Interviewer: The target is a cyclophilin-like domain-containing protein from Pseudomonadota.

Target sequence: MNDAHQTAYFTANGQTFDIQLENNPTAQAFAELLPLDLTMRDHLNNEKFAALPNALPRQDQTAGYIQTGDIMLYQGGTLVVFYECFTSSYRYTRIGKINNPDQLKQALGRKDVQVKLTIE

Starting binder: SLSEQELDAIEYFFHRFADKVEQEGPEAVSDDTIEQALEFLKELAEHAGENERARRLVKKYSRFVSRNMAEKLESNPELLELYEEIQRLAQ

Here is the predicted structure of the unmutated complex.
């Protein structure tokens, strides 16, 4: 946990989760956008998503098995945070994952959620 | 107004929605998903006067909703009225 590199945080409804960022150009560019305040929308009871203010670099791969806490980029500018596990043929670029996501679904709620993304 | 990133995110929503309808049928779509779809259509419609992409998307996705969600709209007067309001806003 005390990696000298940057650590990002995801806060929803008063609960803060640590993000482990991927080691790739997309995650680096994402980190440079922080802090962000986003209204994230729900989709299919699987994920929350929101537009980013800027397009980011892409290295798209087929998702395969998605796990709760996965944070991905759809195309150049859609941030997606998954709170269910499922198999997907959609293509994303990985940004990171929430380390301890057990309470993530509860924190996100059913509908729109205000999310603060920060970095130390 | 609406950025390209915001329009792309709305298209992500509808792409996933269309795939669910194709794979599982329209009955598998929850009322919450239909409400979110109508809220996105309303947002697109509010910008259709000055944003050509928003104008095209509200038209495209209104047709998708009317074709695939007719029974749910007809059975829920509040959703149907919202859909009709969106059509008026989008002209």

Designer: All structures and binding outcomes here are computed predictions, not measurements.

Interviewer: What does Q to L at position 5, in the binder's first helix, do?

Designer: Predicted binding is improved. Q5 only grazes the target around A51 to A55 and G77, whereas L5 settles against target N54. A nonpolar side chain probably packs more readily on this loop. This becomes the current lead.

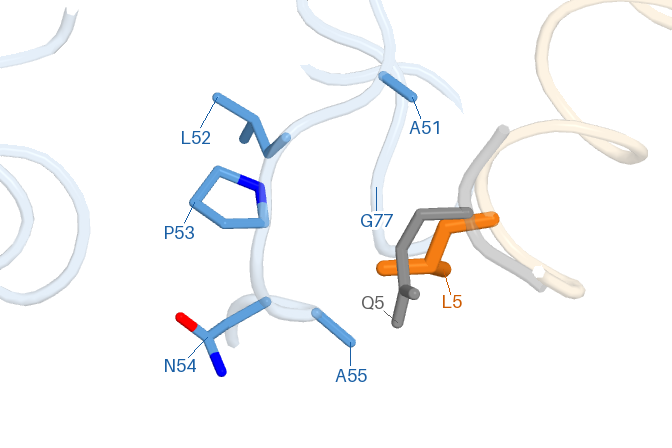
Q to L at position 5 near target A51 to A55 and G77, with the old side chain gray, the new one orange and target residues blue. In every panel, a dashed line is a polar contact in that particular model; the text follows the consensus of the predictions, so the two can differ.

Interviewer: Next come E to Q at position 6, V to I at 29 and E to A at 71.

Designer: They leave predicted binding essentially unchanged. Residue 6 brushes target A51 either way, and the others make no lasting target contact. We keep the current lead.

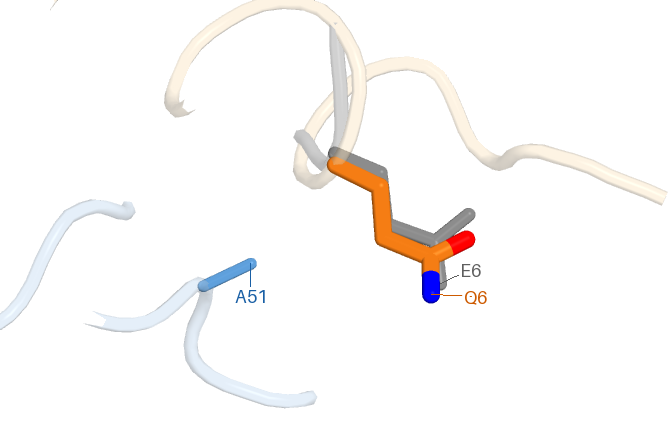
E to Q at position 6 beside target A51.

Interviewer: And F to N at position 13, in the first helix?

Designer: Predicted binding is reduced, so F13 stays. Both residues hydrogen-bond to target H43 and lie against H43 and F49, but a small polar amide probably covers those rings less well than phenylalanine.

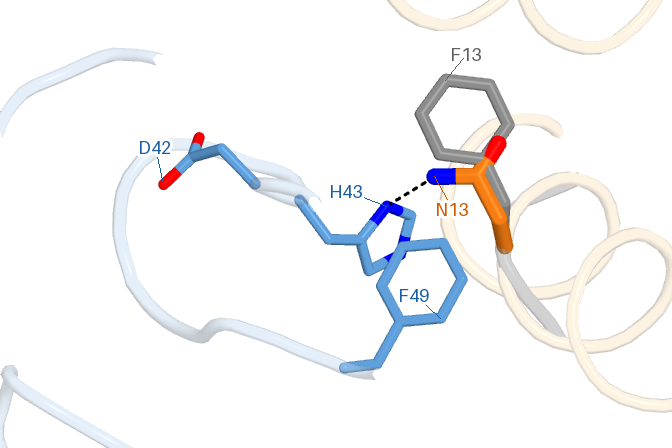
F to N at position 13 with target D42, H43 and F49.

Interviewer: What about L to V at position 5, Y to F at 12 and Q to R at 36?

Designer: Predicted binding is sharply reduced, and all are dropped. V5 trades target N54 for A51 and G77. F12 lacks the hydroxyl that bonds to target E47 and Y92. R36 pairs with target D112 but sits near the like-charged R41, and the binder's salt bridges to R110 and K111 disappear. This step cannot apportion the blame.

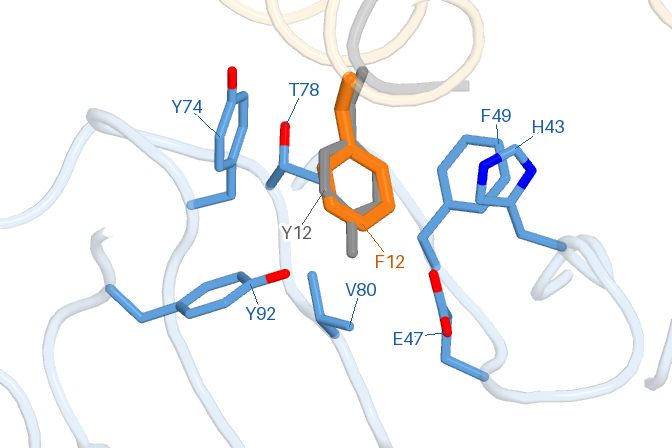
Y to F at position 12 among target H43, E47, F49, Y74, T78, V80 and Y92.

Interviewer: How do Q to V at position 36, V to L at 58 and Y to F at 83 fare?

Designer: Together they give improved predicted binding and become the current lead. Residue 36, in the second helix, still only skims target R41 and D42, and the others have no steady target contact. Binder Y12 gains packing on target E47 and binder S30 bonds to N45, though binder D19 loses packing on Y90. The helices may seat better, but no single mutation earns the credit.

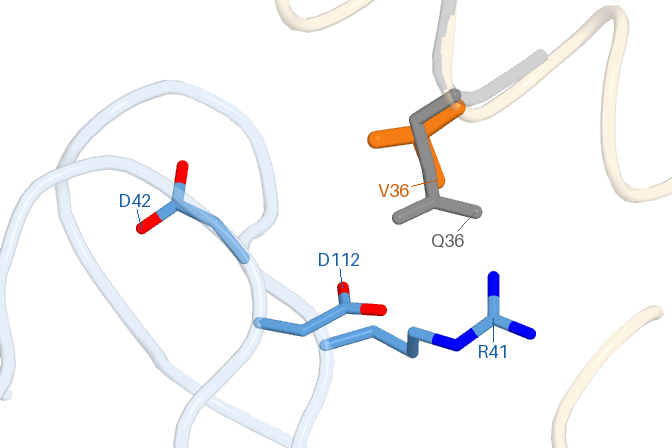
Q to V at position 36 near target R41, D42 and D112.

Interviewer: What follows from H to Y at position 15?

Designer: Predicted binding is about the same. H15, in the first helix, has a backbone hydrogen bond with target Y90, while Y15 only grazes Y74 and Y90. That bond seems dispensable, though H15 stays.

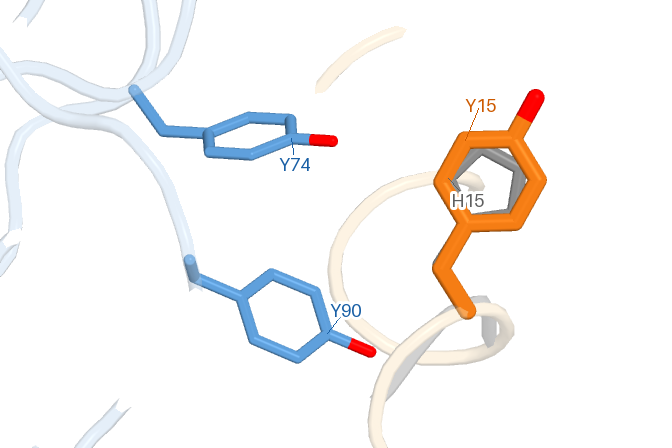
H to Y at position 15 beside target Y74 and Y90.

Interviewer: Take Y to R at position 12, R to W at 16 and D to H at 32.

Designer: This step brings a large reduction in predicted binding and is discarded. The binder shifts. R12 forms a salt bridge with target E47 but gives up tyrosine's packing on F49, T78 and V80. W16 retains only target L44, losing arginine's pairing with E47, and H32 lets go of R110. Any of these losses could contribute.

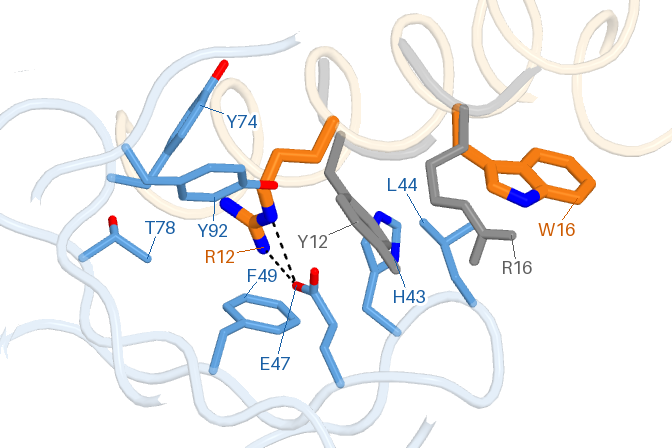
Y to R at position 12 and R to W at 16, with the old binder laid onto the new pose, near target H43, L44, E47, F49, Y74, T78 and Y92.

Interviewer: And Y to F at position 12 by itself?

Designer: Predicted binding is reduced. The ring still rests on target F49, Y74, T78, V80 and Y92, but the hydrogen bonds to E47 and Y92 go, along with packing on E47. Since only the hydroxyl is removed, it appears to be valuable. Y12 stays.

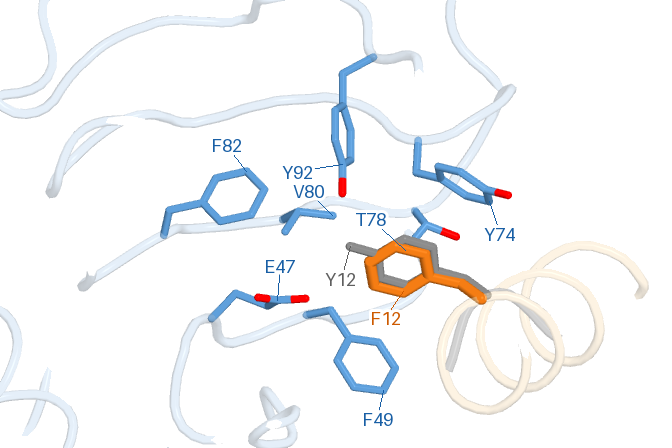
Y to F at position 12 amid target E47, F49, Y74, T78, V80, F82 and Y92.

Interviewer: What happens with E to L at position 6, Y to M at 12 and D to E at 32?

Designer: Predicted binding is greatly reduced, and none is kept. No reliable bound arrangement emerges, so the new contacts cannot be read. Losing tyrosine's ring and hydroxyl is a plausible cause, but it is not isolated here.

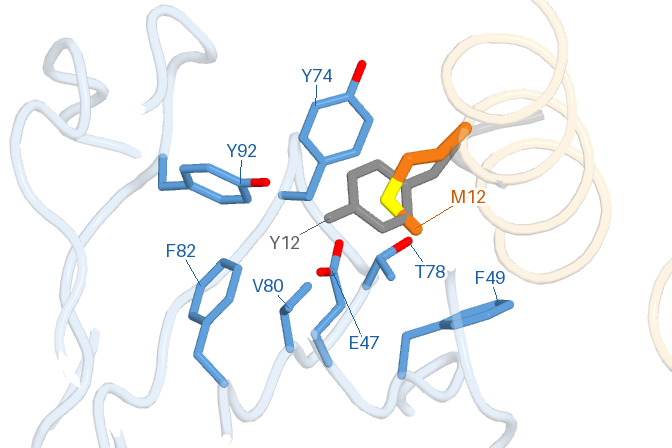
Y to M at position 12 with target E47, F49, Y74, T78, V80, F82 and Y92.

Interviewer: How about E to D at position 24?

Designer: There is no appreciable change in predicted binding. Neither acid holds a target contact from this part of the first helix, and the current lead stands.

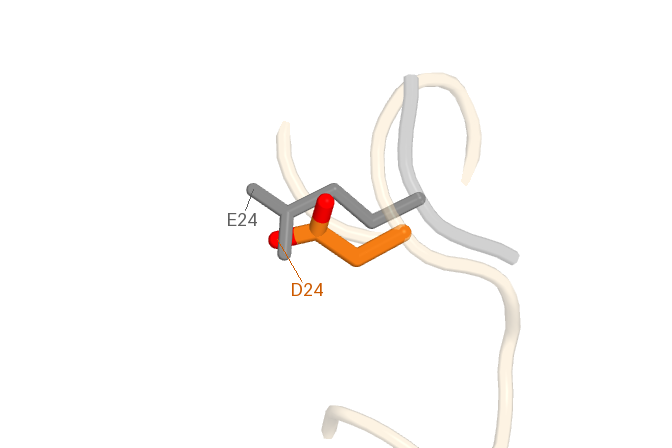
E to D at position 24, with no target residue close enough to draw.

Interviewer: And D to N at position 32, in the second helix?

Designer: Predicted binding holds level. D32 packs against target R110 and forms a salt bridge with it, whereas N32 hydrogen-bonds to its backbone. One polar contact seems to stand in for the other. We retain D32.

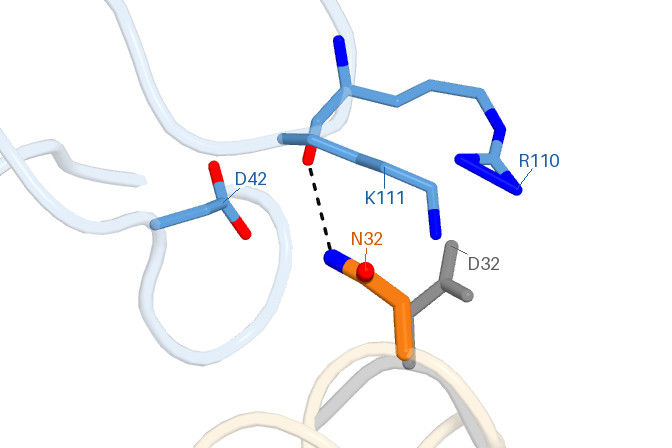
D to N at position 32 near target D42, R110 and K111.

Interviewer: What does D to F at position 8 do?

Designer: Predicted binding is strongly reduced, so D8 stays. The aspartate, in the first helix, only brushes target T78, and F8 merely brushes Q75 and T78. Binder Y12 loses packing on target E47, so the bulky ring may disturb its seating, but the contacts do not explain so large a drop.

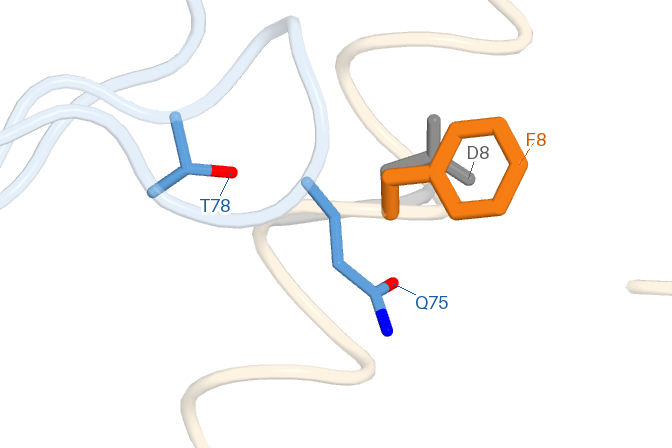
D to F at position 8 beside target Q75 and T78.

Interviewer: Now V to L at position 29, T to F at 33 and F to E at 40.

Designer: The combination has reduced predicted binding and is set aside. L29, in a loop, makes no steady contact. F33 gains packing on target H43 and L44, and E40 pairs with R41 while leaving F49. However, binder Y12 loses packing on target E47, S30 its bond to N45, and E35 its salt bridge to K111. The local gains may come at the expense of the wider fit.

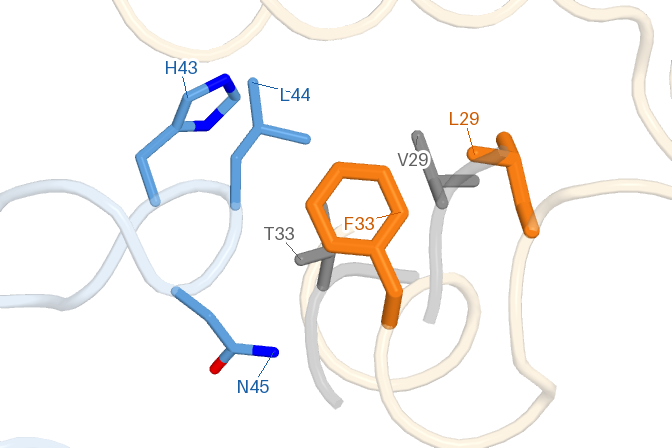
T to F at position 33 and V to L at 29 near target H43, L44 and N45.

Interviewer: What about F to L at position 40 alone?

Designer: With this mutation, predicted binding is improved. F40 lies against target R41 and F49; L40 keeps only R41, while binder T33 gains packing on target L44. A smaller nonpolar side chain perhaps lets the second helix settle closer. This is now the current lead.

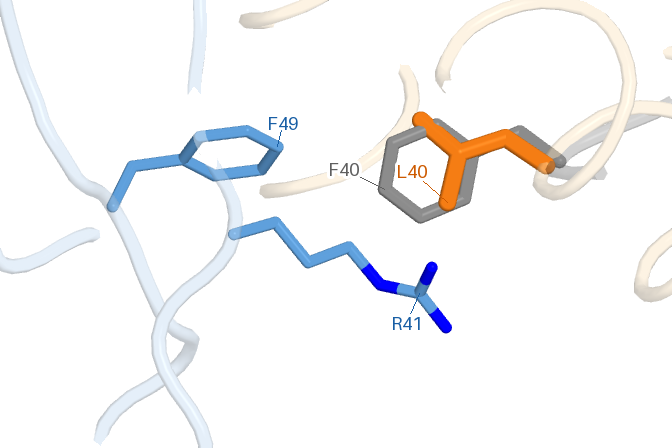
F to L at position 40 with target R41 and F49.

Interviewer: And F to I at position 13?

Designer: Predicted binding is reduced, and F13 remains. I13 keeps the contacts with target H43 and F49, but binder Y12 loses packing on E47 and F49, and binder T33 loses its bond to the L44 backbone. Together with the asparagine result, this suggests that the ring's shape matters beyond being hydrophobic.

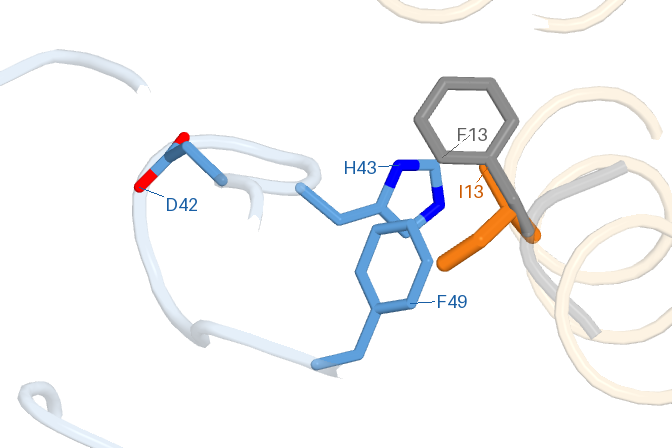
F to I at position 13 with target D42, H43 and F49.

Interviewer: What comes of Y to L at position 12?

Designer: Predicted binding is heavily reduced, so Y12 stays. L12 touches target H43, Y74 and Y92 but cannot make tyrosine's hydrogen bonds. The binder shifts, pulling its L5, A9 and F13 off target N54, A51 and F49, respectively. Tyrosine appears to anchor the whole helix.

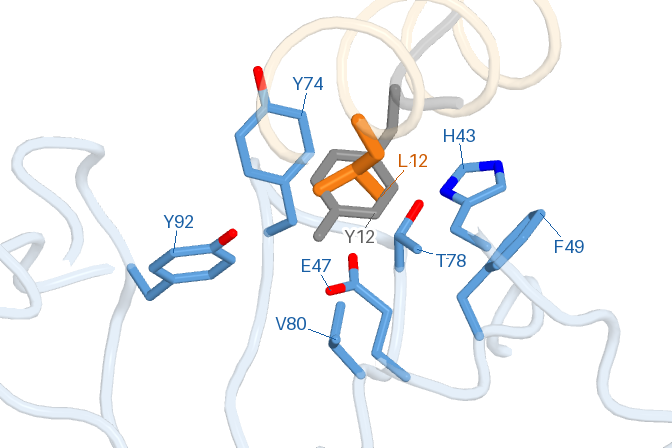
Y to L at position 12 among target H43, E47, F49, Y74, T78, V80 and Y92.

Interviewer: Which design is best overall?

Designer: The one carrying L5, V36, L40, L58 and F83. Its predicted binding is greatly improved over the start, with a confidently modelled interface.

Final binder: SLSELELDAIEYFFHRFADKVEQEGPEAVSDDTIEVALELLKELAEHAGENERARRLLKKYSRFVSRNMAEKLESNPELLELFEEIQRLAQ

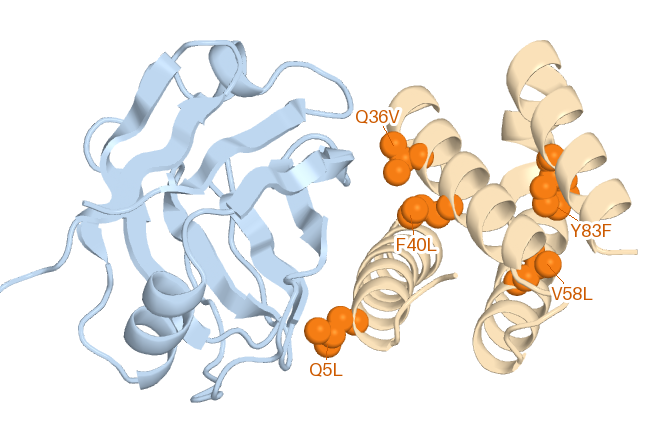
The final complex, with the target pale blue, the binder pale orange and side chains that differ from the start as orange spheres.

Interviewer: So what does this target want from a binder?

Designer: The predictions favor a first helix anchored by Y12, its ring against target F49, Y74, T78, V80 and Y92 and its hydroxyl bonding to E47 and Y92. They favor an aromatic F13 against target H43 and F49, and leucine at position 5 against N54. Binder A9 packs on target F49 and A51, and R16 pairs with E47, though neither is tested alone.

On the second helix, they favor leucine over phenylalanine at position 40, beside target R41. Binder acids D32, E35, E39 and E43 meet the target's basic R110, K111 and R41, although neutral asparagine serves about as well at 32. The predictions argue against replacing Y12, swapping F13 for asparagine or isoleucine, or putting a bulky phenylalanine at position 8.